# Fitting a minibinder to a STAS domain

How do you cover a greasy patch without stranding the polar groups around it? This site on a STAS domain-containing protein from Methylophaga poses that problem, with helices that set leucines and aromatic rings beside exposed backbone and acidic side chains.

Target sequence: MNVTINDIEFGESLSIAQVGKLYGQLLTSIADEKAINLDLSQIERVDTAAIQLLYSFQRDAAAQGLVIIWSNPSKVFCDAVDILDVPAFYRAL

The starting minibinder, 67 residues long: PSEEQRREIARVLREMQEEFERKTKDKYDRLEETQDPEEARRLEAELVGEFDEHRAEPIAYLREARQ

Backbone model:
């Protein structure tokens, strides 16, 4: 069985709006049985609320069996996750 | 599930997400425009709450549709 991957790029800013749009893509990827690749390499600014939502969404997706690949997270993204003390993100990474 | 069933599930999920996006558009627009940190924090909290409330419907649908 061939695994189709949906590549999703975040720009320089990780915002609530971008994470909200991602949630829709996660839902349809679950229905299509596709994996998702999140390209986190360009992130230079993060909103705290956006990170919290992203964490919640990855929990929902994992419970539904969605495969998420977390690619090349930027230092800014990693630092923000560390400051918020959300250890589950490190297991996903 | 058949390819037709998967497409129908995806269509229903897209409609649910589009309805939610319409419901929250004014808050997203205001959050993007505001320069008041107190208002921004309030709008962010409201949007998080709306996502938490909204998530139950698509998840319940998926559980039933994919059983």
């Amino acid at each position: 069985m061939n695994v189709t991957i949906n590549d999703i790029e975040f720009g320089e800013s990780l915002s609530i709006a971008q994470v909200g749009k991602l949630y829709g893509q996660l839902l349809t990827s679950i229905a299509d049985e596709k994996a998702i690749n999140l390209d986190l390499s360009q992130i230079e600014r993060v909103d705290t609320a956006a990170i919290q939502l992203l964490y919640s969404f990855q929990r929902d997706a994992a419970a539904q069996g969605l495969v998420i690949i977390w690619s090349n997270p930027s230092k800014v993204f990693c630092d923000a996750v560390d400051i918020l003390d959300v250890p589950a993100f490190y297991r996903a990474l | 599930p058949s390819e037709e069933q998967r497409r129908e599930i995806a269509r229903v999920l897209r409609e649910m997400q589009e309805e939610f996006e319409r419901k929250t558009k004014d808050k997203y627009d205001r959050l993007e425009e505001t320069q008041d940190p107190e208002e921004a924090r309030r709008l962010e909290a409201e949007l998080v709450g709306e996502f938490d409330e909204h998530r139950a419907e698509p998840i319940a649908y998926l559980r039933e549709a994919r059983q």

Every structure and binding effect described here is computed, not measured. Each variant makes one or two swaps in the working design, meaning the best binder so far.

## The central patch and its rim

Q: Does swapping tyrosine 28 to phenylalanine and arginine 55 to asparagine strengthen binding? The binder's Tyr28 rests on target Ile16 and Ala17. Its Arg55 lies against target Tyr23 and Phe57 and forms a salt bridge with Asp60.

A: No, predicted binding gets weaker, and no reliable pose emerges. Losing the salt bridge is a plausible cause, but the two swaps cannot be separated.

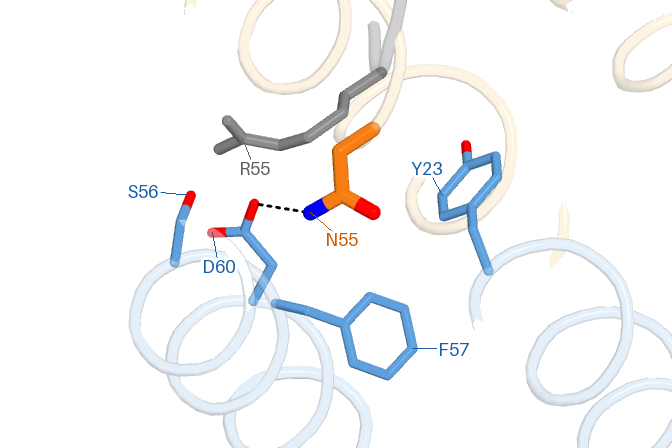
Arginine 55 to asparagine, with the old side chain gray, the new one orange, and target Tyr23, Ser56, Phe57 and Asp60 blue. Only one of the repeated predictions is pictured each time, with dashes for its possible hydrogen bonds; a bond that most other predictions lack is treated as absent in the text.

Q: Is arginine 55 to valine alone an improvement? It replaces the same partner of target Tyr23, Phe57 and Asp60.

A: No, it is a predicted step backward, with the binder's placement uncertain. Valine is greasy, but probably lacks the reach and charge this spot needs.

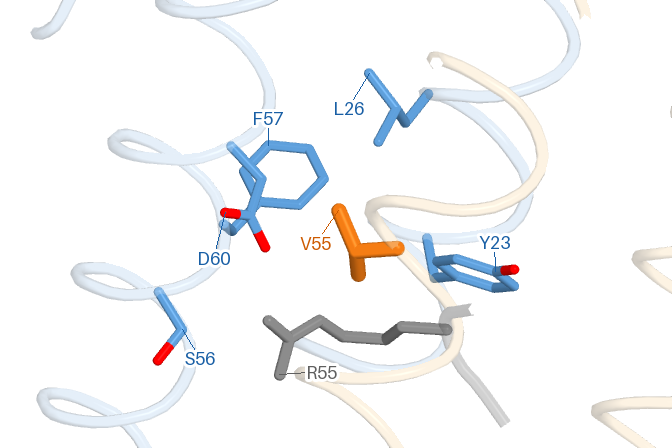
Arginine 55 to valine, near target Tyr23, Phe57 and Asp60.

Q: Should swapping leucine 62 to valine weaken binding? The leucine touches target Ile30 and Gln64.

A: No, expected binding is about the same. Valine still reaches Ile30, which may be enough at the rim. The working design keeps leucine.

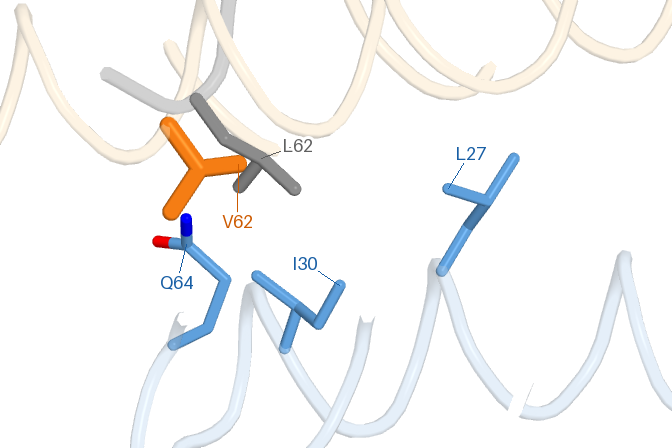
Leucine 62 to valine, near target Leu27, Ile30 and Gln64.

## Along the binder's first helix

Q: Is leucine 13 to tyrosine beneficial, detrimental or neutral? The leucine sits against target Leu27.

A: Strongly detrimental in the prediction, with no dependable pose to inspect. Tyrosine may push its hydroxyl into a nonpolar spot that offers no hydrogen-bond partner.

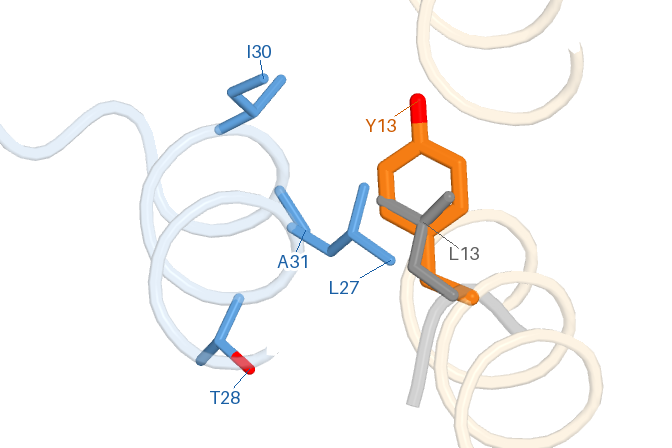
Leucine 13 to tyrosine, near target Leu27, Thr28, Ile30 and Ala31.

Q: Glutamine 17 to isoleucine: gain, loss or wash? The glutamine hydrogen-bonds to the backbone of target Gly20 and covers Gly24.

A: A predicted wash, so glutamine stays. Isoleucine gives up the hydrogen bond but touches target Gly24 and Leu27, perhaps an even trade.

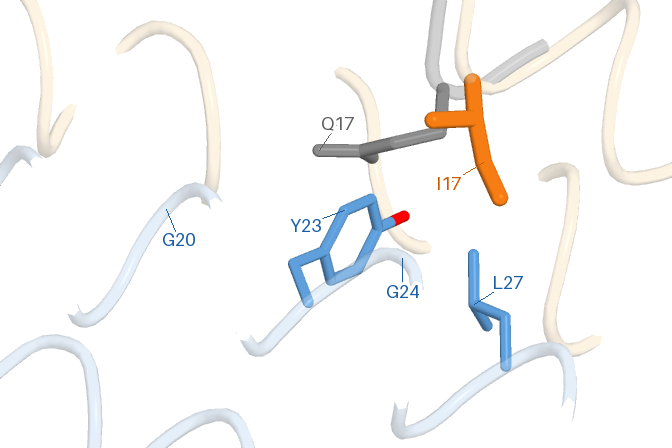
Glutamine 17 to isoleucine, near target Gly20, Gly24 and Leu27.

## The nonpolar face of both helices

Q: Does swapping phenylalanine 51 to alanine and arginine 66 to leucine improve recognition? The ring contacts target Gly20, Leu53 and Phe57. The arginine touches target Ile30 and hydrogen-bonds to the backbone of Gln64.

A: No, predicted recognition worsens sharply, and the pose is unresolved. Alanine probably leaves a hollow and leucine's side chain cannot hydrogen-bond, so either swap could contribute.

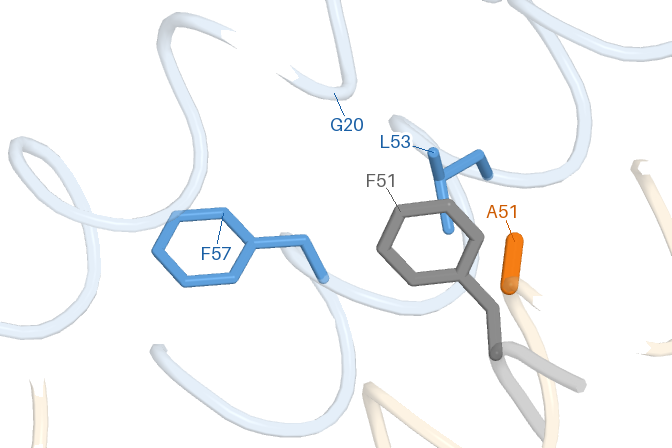
Phenylalanine 51 to alanine, near target Gly20, Leu53 and Phe57.

Q: Does swapping phenylalanine 51 to leucine and isoleucine 59 to methionine strengthen binding? The ring covers target Gly20, Leu53 and Phe57, while the isoleucine leans on target Asp60.

A: Yes, predicted binding strengthens, and both swaps enter the working design. Each new side chain keeps its predecessor's partners. Nearby, binder Val48, His54 and Arg55 gain contacts with target Ile16, Tyr23 and Ser56 respectively, though some contacts elsewhere disappear. The flexible pair may let the second helix settle more comfortably.

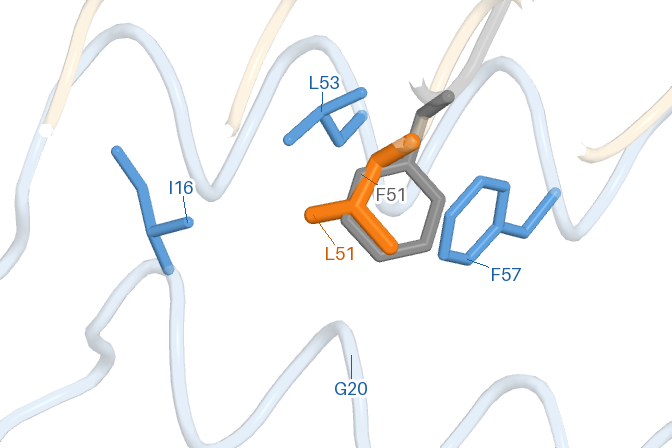
Phenylalanine 51 to leucine, near target Ile16, Gly20, Leu53 and Phe57.

Q: Is leucine 13 to phenylalanine with proline 58 to alanine an improvement? Both old residues touch target Leu27.

A: Yes, a predicted improvement, and both are carried forward. Binder Phe13 spans target Leu27, Ile30 and Ala31, while the alanine retains the Leu27 contact. Binder Gln17 now hydrogen-bonds to the backbone of target Gly20 and Gly24. The gain could come from the ring's wider coverage, from relieving a helix of proline, or from both.

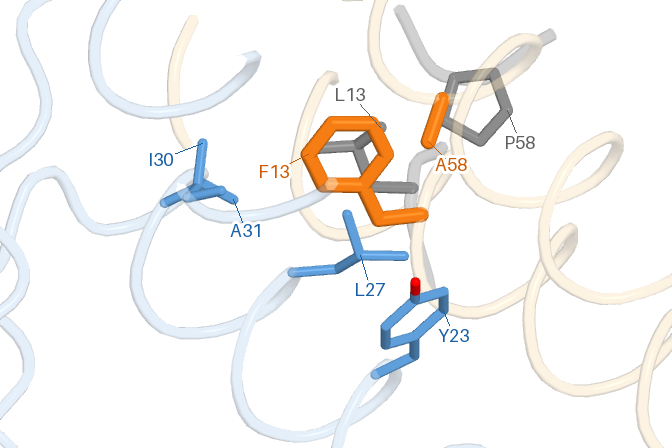
Leucine 13 to phenylalanine and proline 58 to alanine, near target Tyr23, Leu27, Ile30 and Ala31.

Q: Should swapping phenylalanine 13 to tyrosine and arginine 55 to isoleucine weaken binding? The ring covers target Leu27, Ile30 and Ala31. The arginine touches target Tyr23, Ser56 and Phe57 and pairs with Asp60, close to the target's like-charged Arg59.

A: Yes, expected binding is far worse. Tyrosine loses Ala31, while isoleucine keeps only the two aromatic partners. An unwelcome hydroxyl and a missing salt bridge would both fit the earlier single swaps.

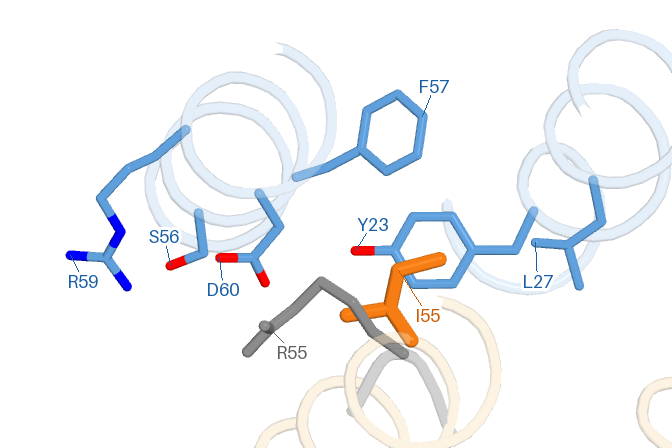
Arginine 55 to isoleucine, near target Tyr23, Phe57, Arg59 and Asp60.

## Around the target's acidic residues

Q: Is arginine 6 to isoleucine with alanine 58 to methionine beneficial, detrimental or neutral? The arginine lies along target Glu33, and the alanine meets target Leu27.

A: Detrimental, as modelled. Isoleucine still touches Glu33, while methionine contacts target Tyr23 instead of Leu27. The cost may be crowding at binder position 58 or the loss of a positive charge beside an acid.

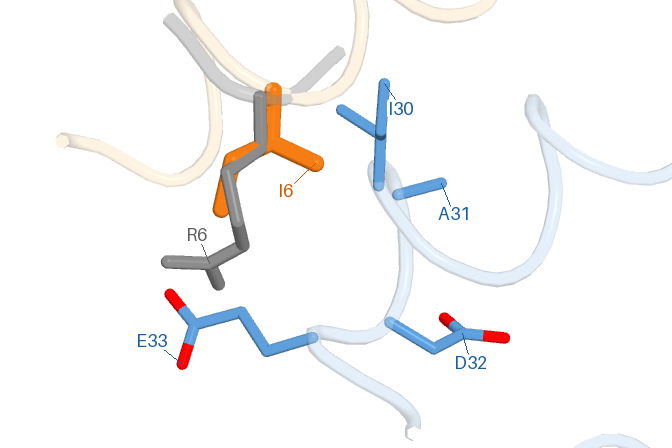
Arginine 6 to isoleucine, near target Ala31, Asp32 and Glu33.

Q: Alanine 10 to glycine with phenylalanine 13 to arginine: gain, loss or wash? The alanine just grazes target Ala31, which the ring covers along with Leu27 and Ile30.

A: A large predicted loss. Glycine makes no lasting contact, and arginine leaves the patch to touch target Gly24 and hydrogen-bond to Thr28. That probably repays little of the lost nonpolar contact, and glycine may also loosen the helix.

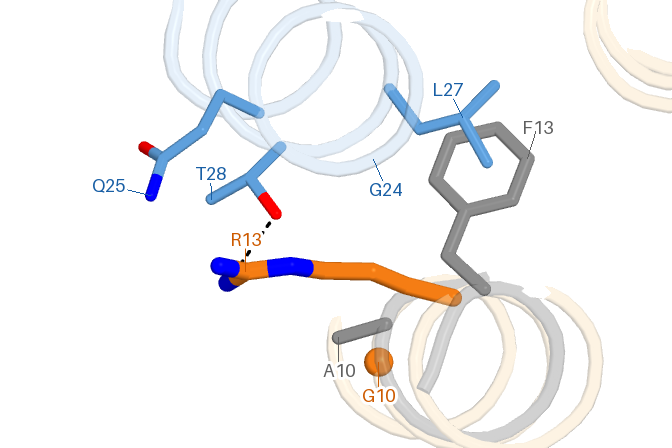
Alanine 10 to glycine and phenylalanine 13 to arginine, with the old binder overlaid on the new pose near target Gly24, Leu27 and Thr28.

Q: Does swapping isoleucine 9 to methionine and arginine 55 to glutamine improve recognition? The isoleucine touches target Ala31, and the arginine reaches across target Tyr23, Ser56 and Phe57 to Asp60.

A: No, computed recognition worsens. Methionine keeps Ala31, and glutamine hydrogen-bonds to Tyr23, Ser56 and Asp60. Neutral hydrogen bonds may be a poor substitute for the salt bridge, though methionine could share the blame.

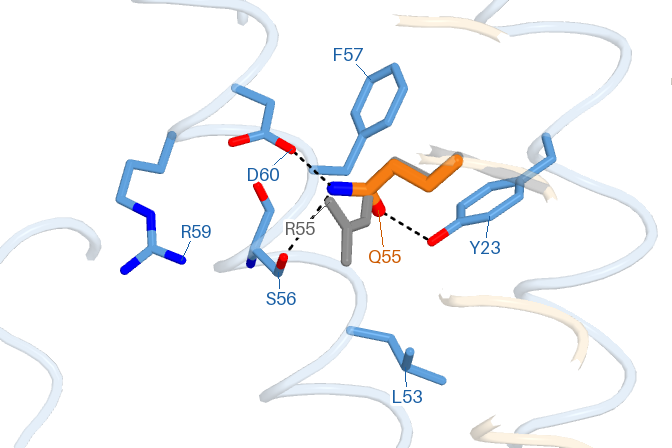
Arginine 55 to glutamine, near target Tyr23, Ser56, Phe57 and Asp60.

Q: Does swapping alanine 10 to isoleucine strengthen binding? The alanine only brushes target Ala31.

A: No, predicted binding gets weaker. Isoleucine reaches target Ala31 and Asp32, and binder Arg6 leaves target Glu33 for a salt bridge with Asp32. Binder Leu62 loses target Ile30, so the added bulk may shift the fit, but the contacts give no clear explanation.

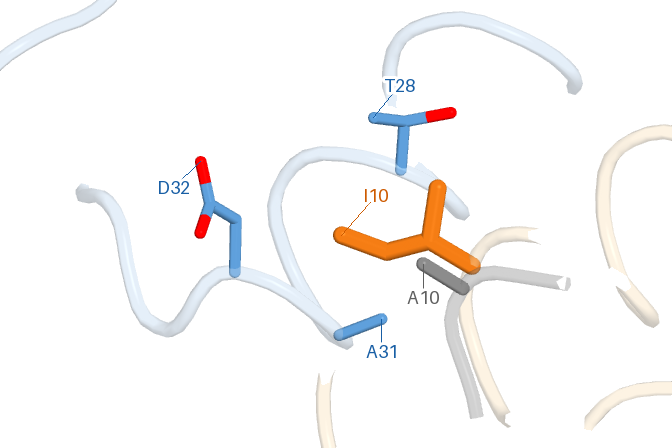
Alanine 10 to isoleucine, near target Thr28, Ala31 and Asp32.

## Exposed backbone and the periphery

Q: Is glutamine 17 to isoleucine an improvement in the current working design? Here the glutamine hydrogen-bonds to the backbone of both target Gly20 and Gly24.

A: No, it is a predicted step backward. Isoleucine again touches target Gly24 and Leu27, but now sacrifices more hydrogen bonding. That may be why a formerly neutral swap carries a cost.

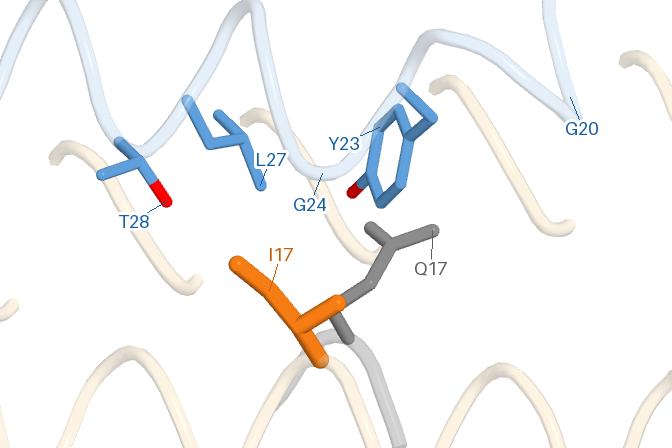
Glutamine 17 to isoleucine, near target Gly20, Tyr23, Gly24 and Leu27.

Q: Should swapping proline 1 to serine weaken binding? The proline, in the loop at the binder's tip, touches target Glu33.

A: No, it is expected to bind better, and serine joins the working design. It has no steady partner on the target, so the contacts do not explain the gain.

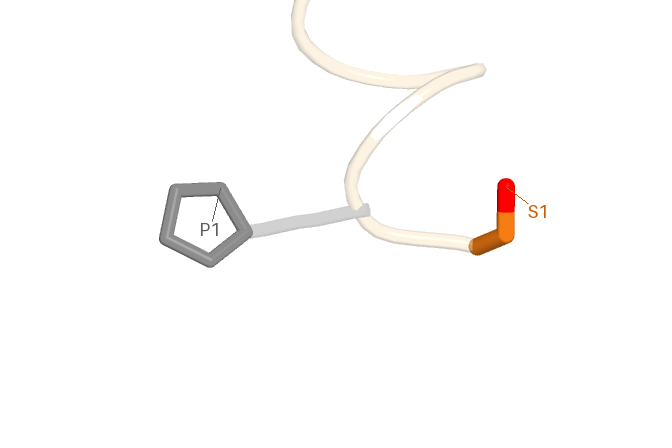
Proline 1 to serine, with the old binder overlaid on the new pose and no target residue near enough to draw.

Q: Does leucine 62 to valine improve recognition in this setting? The leucine still rests on target Ile30 and Gln64.

A: No, predicted recognition is essentially unaffected, and leucine stays. This time valine keeps only Gln64, and binder Arg66 loses its hydrogen bond to that residue's backbone. The rim appears to tolerate the shorter side chain.

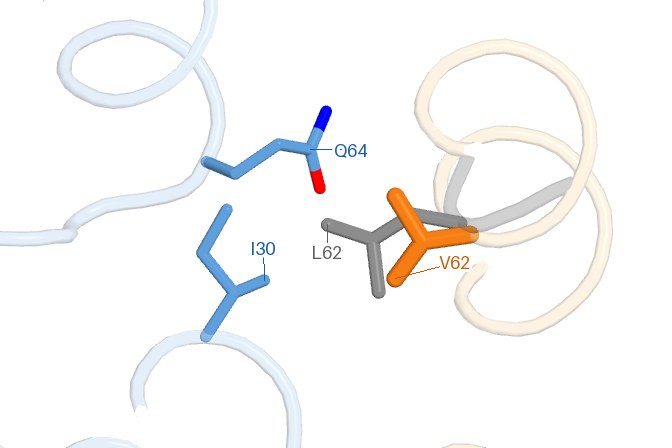
Leucine 62 to valine, near target Ile30 and Gln64.

## What this target wants

The best design carries proline 1 to serine, leucine 13 to phenylalanine, phenylalanine 51 to leucine, proline 58 to alanine and isoleucine 59 to methionine. It is predicted to bind far better than the start, with a confidently modelled interface.

Final sequence: SSEEQRREIARVFREMQEEFERKTKDKYDRLEETQDPEEARRLEAELVGELDEHRAEAMAYLREARQ

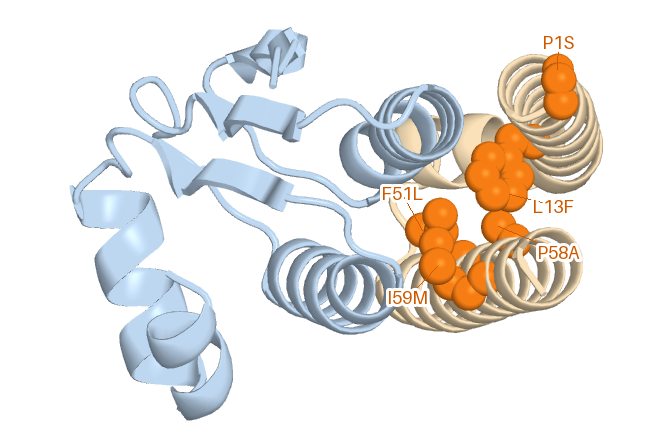
The final complex, with the target pale blue, the binder pale orange and the changed side chains as orange spheres.

The predictions favor a nonpolar center. Binder Phe13 and a small Ala58 meet over target Leu27, while binder Leu51 and Met59 together cover target Tyr23, Leu53 and Phe57. These swaps arrive in pairs, so their individual contributions remain unknown.

They also favor two polar anchors on the binder. Arg55 lies across the target's aromatic rings and pairs with its Asp60, and every variant that replaces it fares worse. Gln17 offers an amide to the backbone exposed at target Gly20 and Gly24. At the periphery, binder position 62 accepts leucine or valine, and position 1 does better with serine than proline.

The predictions argue most directly against tyrosine at binder position 13, valine at 55 and isoleucine at 10. With less certainty, because other swaps accompany them, they also discourage arginine at 13, alanine at 51 and methionine at 58.